Q: A tyrosine near the end of the chain stands out at this site on archaeal translation initiation factor 1A, among hydrophobic and charged side chains. The binder is an antibody Fv.

The target sequence is: MGKKKVISEEEIRDMVLPVANDVLGIALRLLGFDRVLVRCQDGHERLCRIRGKMKRRVWIREGDVVLVSPWDFQSDKRGDVIWRYTKGHADWLRKNGYLSIQ

The starting design is: VH: EVQLVESGGGVVQPGGSLRLSCVASGFTFSKHGLNWVRQAPGKGLEWVAFVYFTAEFKYYAESVRGRFTISRDDSKNTVFLQMDSLRPEDTAIYYCAKYQIYLVEGRISSVLYHWGQGTLVTVSS VL: QSALTQPASVSGSPGQSITISCTGTSSDKGFSNKISWYRQHPGEAPKAIIFDVSKRPSGISNRFSGSKFGNTASLTISGLQAEDEADYYCAAVGSHARYLFGGGTKVTVL

The predicted pose of the binder on its target:
Amino acid sequence: MGKKKVISEEEIRDMVLPVANDVLGIALRLLGFDRVLVRCQDGHERLCRIRGKMKRRVWIREGDVVLVSPWDFQSDKRGDVIWRYTKGHADWLRKNGYLSIQ
Amino acid sequence: EVQLVESGGGVVQPGGSLRLSCVASGFTFSKHGLNWVRQAPGKGLEWVAFVYFTAEFKYYAESVRGRFTISRDDSKNTVFLQMDSLRPEDTAIYYCAKYQIYLVEGRISSVLYHWGQGTLVTVSS
Amino acid sequence: QSALTQPASVSGSPGQSITISCTGTSSDKGFSNKISWYRQHPGEAPKAIIFDVSKRPSGISNRFSGSKFGNTASLTISGLQAEDEADYYCAAVGSHARYLFGGGTKVTVL
């Protein structure tokens, strides 16, 4: 096995990825009124909002891999869903060890 | 190559307004957010604002909340900073900056790798 | 408080090693592995030199190294050279802001 190097996002299909304190997560349960409970990879479960164009363009289902931007207030408990990954991108993240939660 | 070019700086009186622009190239603009970071003369760096690729997700430093508005126009590859109710302490060079994301075996990291050259805003009587 | 604390200045002679500290105010849960360092020469935009506590972006000399112990991150510059004379900023993800810079450290090469 050769040594693995640091790679940049430009080397990986121009995928939308976390910045700053964003976190990957799994949608656990839809709660109505554009809310979804998300199990985040940092160990927190967050009650997240689905807003704007994300709400109109994307149907989030239980088990979907999502990108969460925690709120500034109650950042361990609340966030916004800012992206939903395709199955292909979600599978890639799992296969390559960047998403380890179920 | 990533390029970020700021414009719109100038001299304005307290209470006035300015709109800054950051024109971006060298990446898929619709997939990335951009930051504004400022530096007052002789002072350190201060993060100001960030807008996600999904324009309704926006965040501000407390020092500018309620006075500044970040926005984006994907058709022009441009992020804006609308600065209202300007104060002398807003005098600074304003930089546009983009995260570079790194995939480091099992971890996703980011750093502000791409910077413009800045645009000067001076707020004085 | 949201500021990261750095010494105002650090100096050294050519060939020496110097270390710049960056101390957070957060608990052991808050001062994370998301520490970055930036160098700024006069009249220029900042340049990222360290991310993720200790990683170097492409093109950054291995004379620059980073570490963290508790709530204090450190940037070490070995083999000090004249071009290392600049301002250096640490940065971290903060609980109230998306990104937080330290106050900066002026490095002088004697």
């Amino acid at each position: 096995m050769g040594k693995k190097k640091v790679i940049s996002e430009e080397e990986i299909r121009d995928m939308v990825l976390p910045v700053a304190n964003d976190v990957l997560g799994i949608a656990l349960r839809l709660l109505g009124f554009d809310r979804v409970l998300v199990r985040c990879q940092d160990g927190h479960e967050r009650l997240c909002r689905i807003r704007g164009k994300m709400k109109r363009r994307v149907w989030i289902r239980e088990g979907d891999v999502v990108l969460v931007s925690p709120w500034d207030f109650q950042s361990d408990k609340r966030g916004d869903v800012i992206w939903r990954y395709t199955k292909g991108h979600a599978d890639w993240l799992r296969k390559n060890g960047y998403l380890s939660i179920q | 190559e990533v390029q970020l070019v700021e414009s719109g700086g100038g001299v304005v009186q307290p209470g006035g307004s300015l709109r800054l622009s950051c024109v971006a190239s060298g990446f898929t603009f619709s997939k990335h957010g951009l930051n504004w970071v400022r530096q007052a003369p002789g002072k350190g760096l201060e993060w100001v604002a960030f807008v996600y690729f999904t324009a309704e997700f926006k965040y501000y430093a407390e020092s500018v909340r309620g006075r500044f508005t970040i926005s984006r126009d994907d058709s022009k590859n441009t992020v804006f900073l609308q600065m209202d109710s300007l104060r002398p302490e807003d005098t600074a060079i304003y930089y546009c900056a983009k995260y570079q994301i790194y995939l480091v075996e099992g971890r996703i990291s980011s750093v502000l790798y791409h910077w413009g050259q800045g645009t000067l805003v001076t707020v004085s009587s | 408080q949201s500021a990261l604390t750095q010494p105002a200045s650090v100096s050294g002679s050519p060939g020496q090693s110097i270390t710049i500290s960056c101390t957070g105010t957060s608990s052991d849960k808050g001062f994370s592995n998301k520490i970055s360092w930036y160098r700024q020469h006069p009249g220029e935009a900042p340049k990222a030199i360290i991310f993720d506590v200790s990683k170097r972006p492409s093109g950054i000399s291995n004379r620059f190294s980073g570490s963290k112990f508790g709530n204090t991150a450190s940037l070490t510059i070995s083999g000090l050279q004249a071009e290392d004379e600049a301002d250096y900023y640490c940065a971290a993800v903060g609980s109230h802001a998306r990104y937080l810079f330290g106050g900066g450290t002026k490095v002088t090469v004697l």

What kind of evidence is there?

A: Every structure and outcome here is a computed prediction, and none is a measurement. Binder residues carry VH or VL, and all others belong to the target. Numbering is sequential along each chain. Each step modifies the working design, the best one so far.

Q: Might the VH T54F+G106V+R107W+S110Y variant be expected to bind more poorly?

A: Yes, far poorer binding is expected. In CDR-H3, VH S110 lies against V19 and hydrogen-bonds to the A20 backbone, while the other three positions only graze the target. All four replacements are bulkier, so crowding is plausible, but the variant cannot be placed reliably and the cause stays uncertain. The starting design stays.

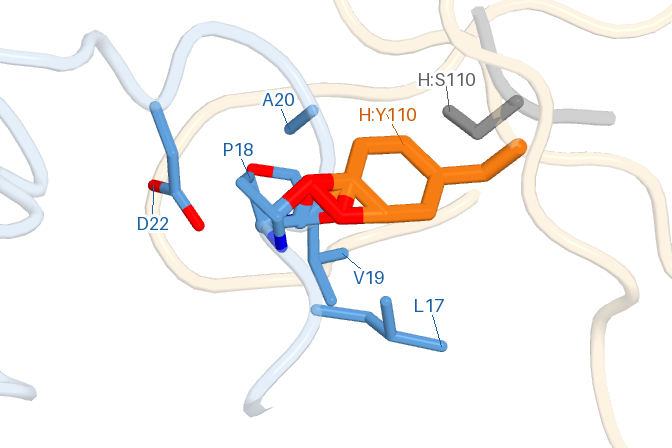
VH S110Y beside target P18, V19 and A20, with the old side chain gray, the new one orange and target residues blue. Each close-up shows one of several predicted models, with close polar atoms joined by dashes; the text follows the consensus of the predictions, so the two can differ.

Q: Is VH F50I+Y59N+K98R+I101Y likely to strengthen binding?

A: No, it probably weakens it greatly, and it is dropped. VH R98 gains a salt bridge with E9, but VH N59 loses the hydrogen bond to D80 and VH I50 loses a light touch on V19. In CDR-H3, VH I101 pairs its backbone with E9, whereas the tyrosine pairs with I7, and the pose shifts. The larger ring may push the loop out of register, though its effect is not isolated.

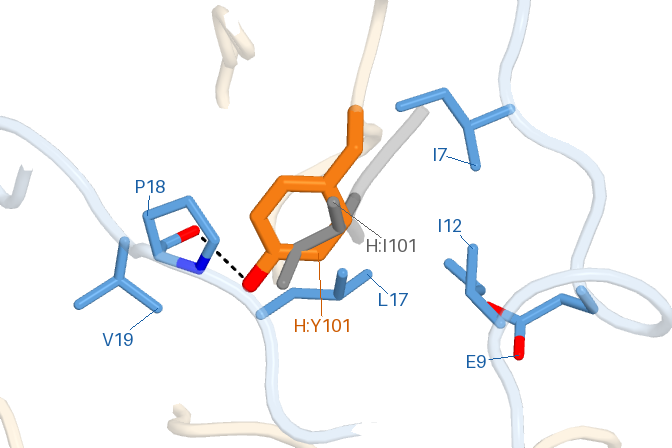
VH I101Y with target I7, E9, L17 and V19.

Q: Could you say whether the binder attaches better after VH T28L+Y59V+Y102K+L103N?

A: It is predicted to attach far less well, so nothing is kept. VH T28 and VH Y59 hydrogen-bond to D14 and D80, VH Y102 rests on V6, and VH L103 nestles among I7, I12, L17 and Y98. The variant has no dependable placement, but removing those hydroxyls and putting a polar amide in a greasy patch could both be costly.

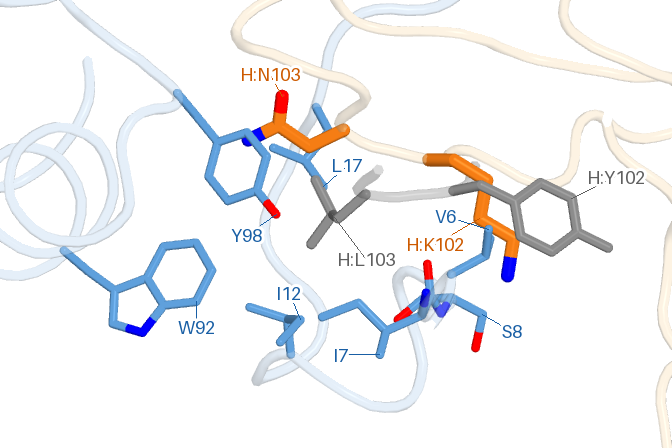
VH L103N+Y102K, laid onto the earlier design's pose, with target V6, I7, I12, L17 and Y98.

Q: Would VH F53D+S110R hurt how this binder sticks?

A: Yes, it is predicted to hurt badly, and it is set aside. VH F53 in CDR-H2 leans on V16 and W83, a nonpolar surface ill suited to aspartate. Arginine may also be too large for the spot VH S110 occupies beside V19. Both are inferences, since the model cannot settle where this variant sits.

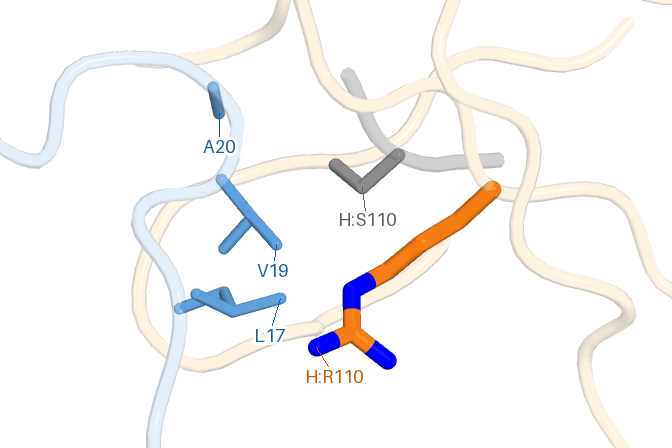
VH S110R with target L17, V19 and A20.

Q: Might VH E56H+F57Q+L103F+V104A be expected to bind more poorly?

A: Yes, much poorer binding is expected, so the working design stands. VH F57 spans R51, D80 and I82, while glutamine keeps only I82. VH H56 loses the hydrogen bond to the K53 backbone, and VH A104 gives up V6. VH F103 reaches W92 but loses the backbone pairing with I7. A thinner CDR-H2 contact may contribute, but no single mutation can be blamed.

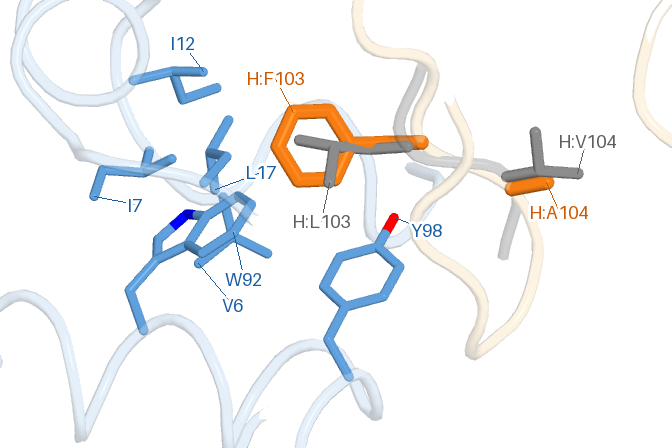
VH L103F+V104A with target V6, I7, L17, W92 and Y98.

Q: Is VH Y59F likely to strengthen binding?

A: No, it is probably neutral, and it is not kept. Without its hydroxyl, this CDR-H2 ring loses the hydrogen bond to D80 and rests against D72. That bond seems either dispensable or offset by the new contact.

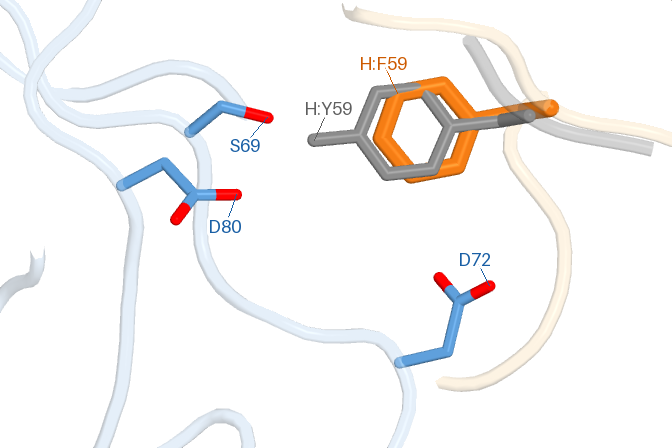
VH Y59F with target S69, D72 and D80.

Q: After VL H96G, does the binder attach better than before?

A: Yes, it is predicted to attach better, and this becomes the working design. The CDR-L3 histidine only brushes D72, whereas the glycine's backbone hydrogen-bonds to N21. The pose shifts: VH K31 engages D14 and VH F53 reaches I82, while VH S110 lets go of V19 and A20. Having no side chain may let the loop settle more comfortably against the target.

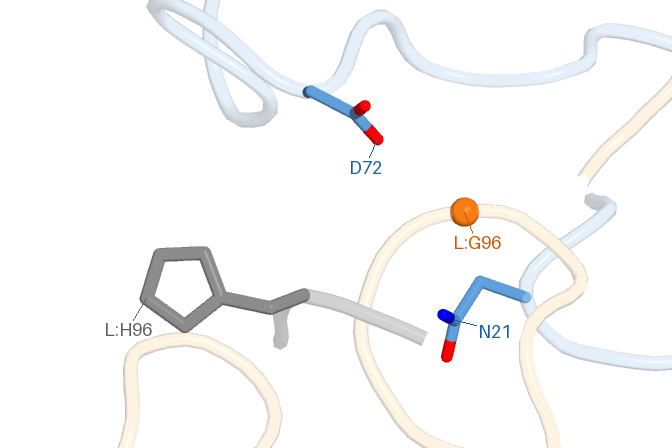
VL H96G, with the old binder laid onto the new pose, near target N21 and D72.

Q: Would VH Y52R+L103F hurt binding?

A: No, it should help, and both mutations are carried forward. In CDR-H2, VH R52 turns the tyrosine's hydrogen bond with D22 into a salt bridge while keeping S69 and I82. VH F103 retains the leucine's current neighbors, I7, L17, W92 and Y98, and adds I12, though a backbone hydrogen bond to Y98 goes. Charge pairing and fuller hydrophobic contact both make sense, but neither is isolated. VH L103F also appears in an earlier losing combination, so its company seems to matter.

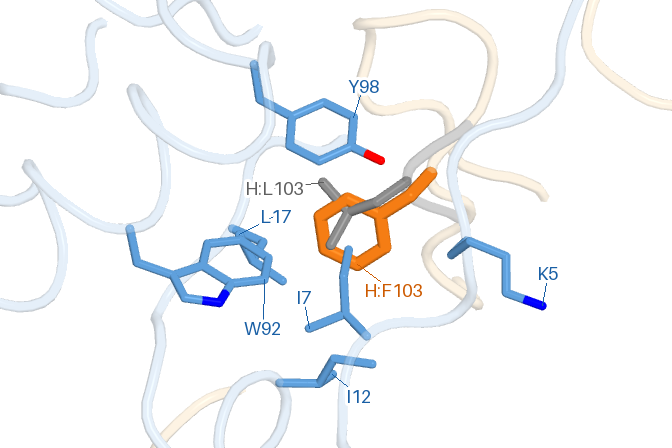
VH L103F with target I7, I12, L17, W92 and Y98.

Q: Might the VH F103R variant be expected to bind more poorly?

A: Yes, poorer binding is expected, so phenylalanine stays. Arginine keeps Y98 and hydrogen-bonds to the N96 backbone, but abandons I7, I12, L17 and W92. A polar bond apparently cannot repay the loss of a nonpolar side chain in that patch.

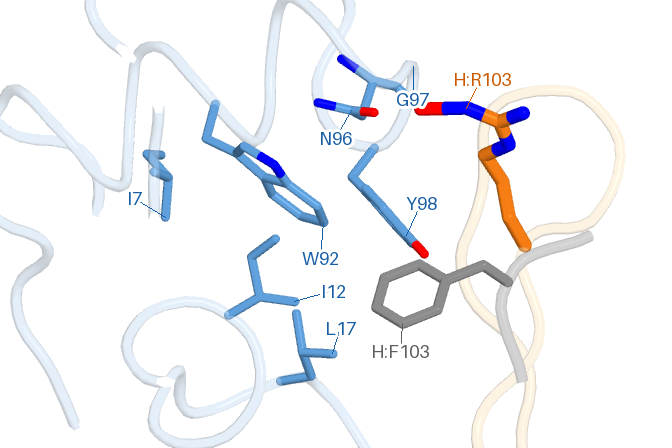
VH F103R with target L17, W92, N96 and Y98.

Q: Is VH V104L likely to strengthen binding?

A: No, it is probably neutral, and the working design is unchanged. This CDR-H3 valine skims Y98, and with leucine the backbone hydrogen-bonds to it. The contacts do not explain why that brings no gain.

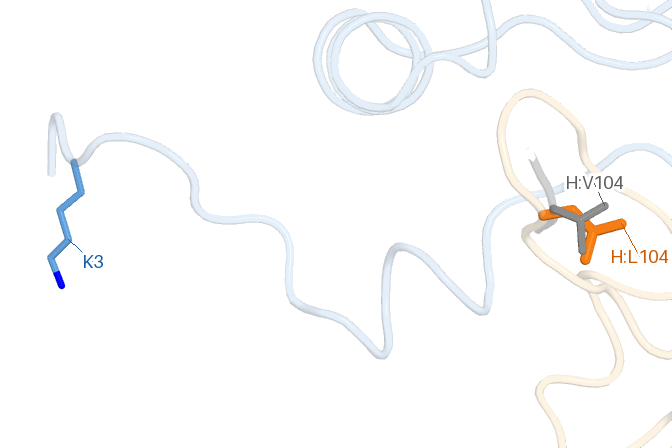
VH V104L with target K3.

Q: Could you say whether VH R107K makes the binder attach better?

A: It should attach about as before, so arginine remains. Either side chain makes only glancing contact with Y98 from CDR-H3, and both are positive, so the target probably sees little difference.

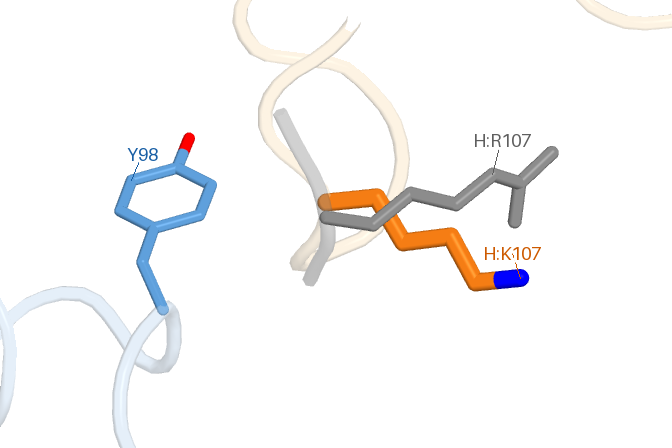
VH R107K with target Y98.

Q: Would VH R107K + VL G96R hurt how the binder sticks?

A: Yes, it is predicted to hurt, and the pair is dropped. In the working design, the VL G96 backbone hydrogen-bonds to D72. Arginine instead pairs its backbone with P70 and lies against W71 and D72, while VH F57 loses D80. Since VH R107K alone is neutral, the VL mutation is the likelier cause. Like histidine, arginine may be too bulky here for the rest of the interface to seat well.

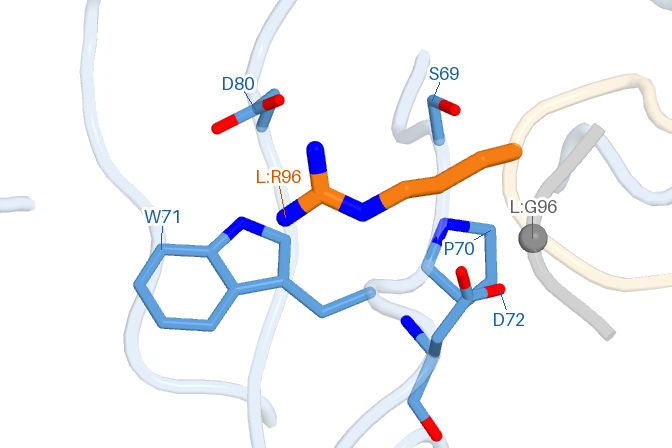
VL G96R with target P70, W71, D72 and D80.

Q: Might VH T54N+F57Y+V104L+L112I be expected to bind more poorly?

A: No, it should bind better, and all four join the working design. VH Y57 adds a hydrogen bond to D80 and still lies against D80 and I82, though no longer R51. VH L104 makes its backbone bond to Y98, VH N54 just reaches K53, and VH I112, like the leucine, has no lasting target contact. The new hydroxyl is an appealing explanation, given that VH V104L alone is neutral, but the credit belongs to the set.

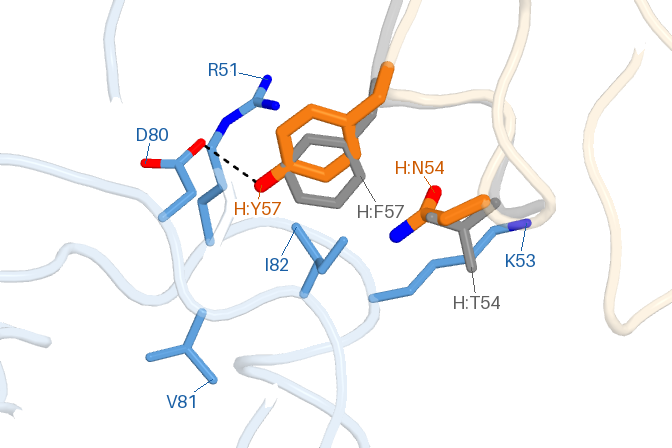
VH F57Y+T54N with target R51, K53, D80 and I82.

Q: Is VH R107V + VL S95R likely to strengthen binding?

A: No, it is probably neutral, and neither is kept. VH V107 grazes Y98 just as arginine does. In CDR-L3, VL R95 rests against D72 like the serine, without forming a salt bridge. Placing opposite charges nearby does not ensure that they pair.

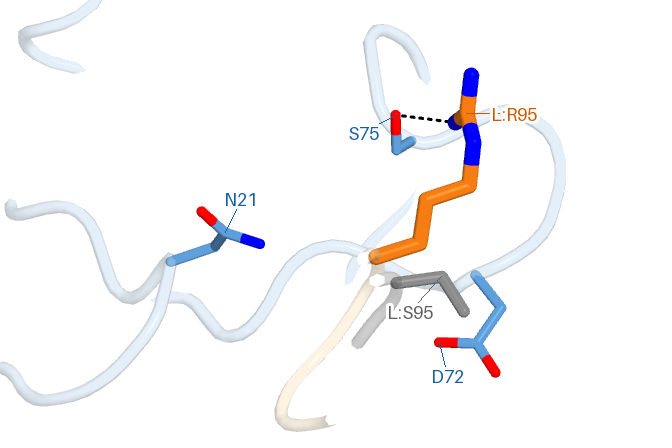
VL S95R with target N21, D72 and S75.

Q: After VH F50N, does the binder attach better?

A: No, it is predicted to attach less well, so phenylalanine is retained. This CDR-H2 ring now sits against V19, while asparagine makes no stable contact. VH R52 also loses I82, VH E56 eases away from K53, and VL G96 loses its bond to N21. The ring may both cover V19 and brace the surrounding loops.

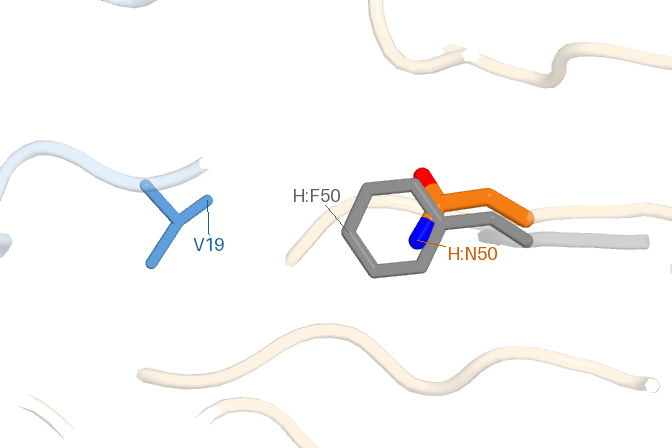
VH F50N with target V19.

Q: Would VH Y57K+Y99H hurt binding?

A: Yes, it is predicted to hurt, and it is not adopted. VH K57 forms a salt bridge with D80 but gives up the ring's close fit against D80 and I82, and VH E56 loses its bond to the K53 backbone. In CDR-H3, VH H99 still meets V19 as the tyrosine does. Losing the VH Y57 ring is the more visible change, though either mutation could contribute.

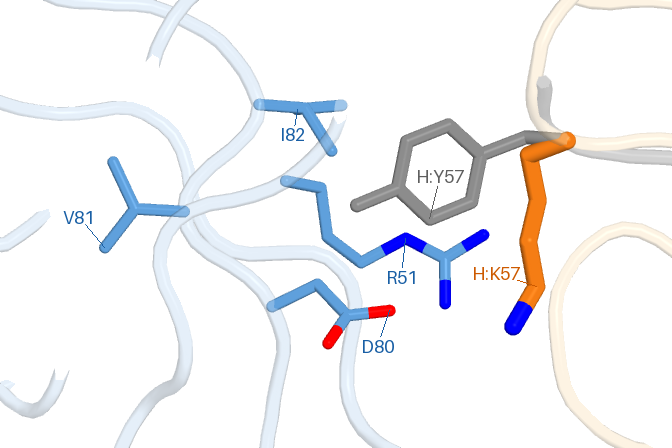
VH Y57K with target R51, D80 and I82.

Q: Which design comes out best overall?

A: The one carrying VH Y52R+T54N+F57Y+L103F+V104L+L112I and VL H96G. It is predicted to bind far better than the start, with a confidently modelled interface.

Its sequence is: VH: EVQLVESGGGVVQPGGSLRLSCVASGFTFSKHGLNWVRQAPGKGLEWVAFVRFNAEYKYYAESVRGRFTISRDDSKNTVFLQMDSLRPEDTAIYYCAKYQIYFLEGRISSVIYHWGQGTLVTVSS VL: QSALTQPASVSGSPGQSITISCTGTSSDKGFSNKISWYRQHPGEAPKAIIFDVSKRPSGISNRFSGSKFGNTASLTISGLQAEDEADYYCAAVGSGARYLFGGGTKVTVL

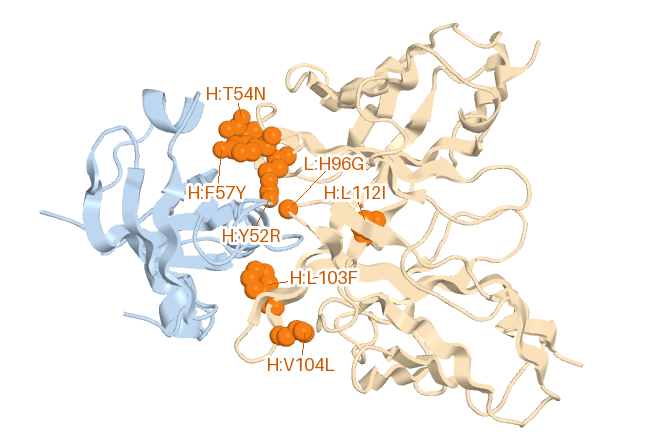
The whole final complex, with the target pale blue, the binder pale orange and side chains that differ from the start as orange spheres.

Q: What does this target want from a binder?

A: The predictions favor hydrophobic contact supported by well-placed polar bonds. That means a large nonpolar side chain at VH 103 against L17, W92 and Y98, and aromatic rings at VH 50 and VH 99 on V19 and at VH 53 on V16, I82 and W83. The favored combinations meet the target's acids with arginine at VH 52 for D22 and tyrosine at VH 57 for D80, both also touching I82. Glycine suits VL 96, where the backbone bonds to N21 and D72.

The predictions disfavor trading those hydrophobic contacts for polar or charged groups, even when a new hydrogen bond or salt bridge appears, and they disfavor bulk at VL 96. Large residues at VH 110 are suspect too, though they appear only alongside other mutations. VH 107 and VL 95 tolerate some change but show no predicted gain.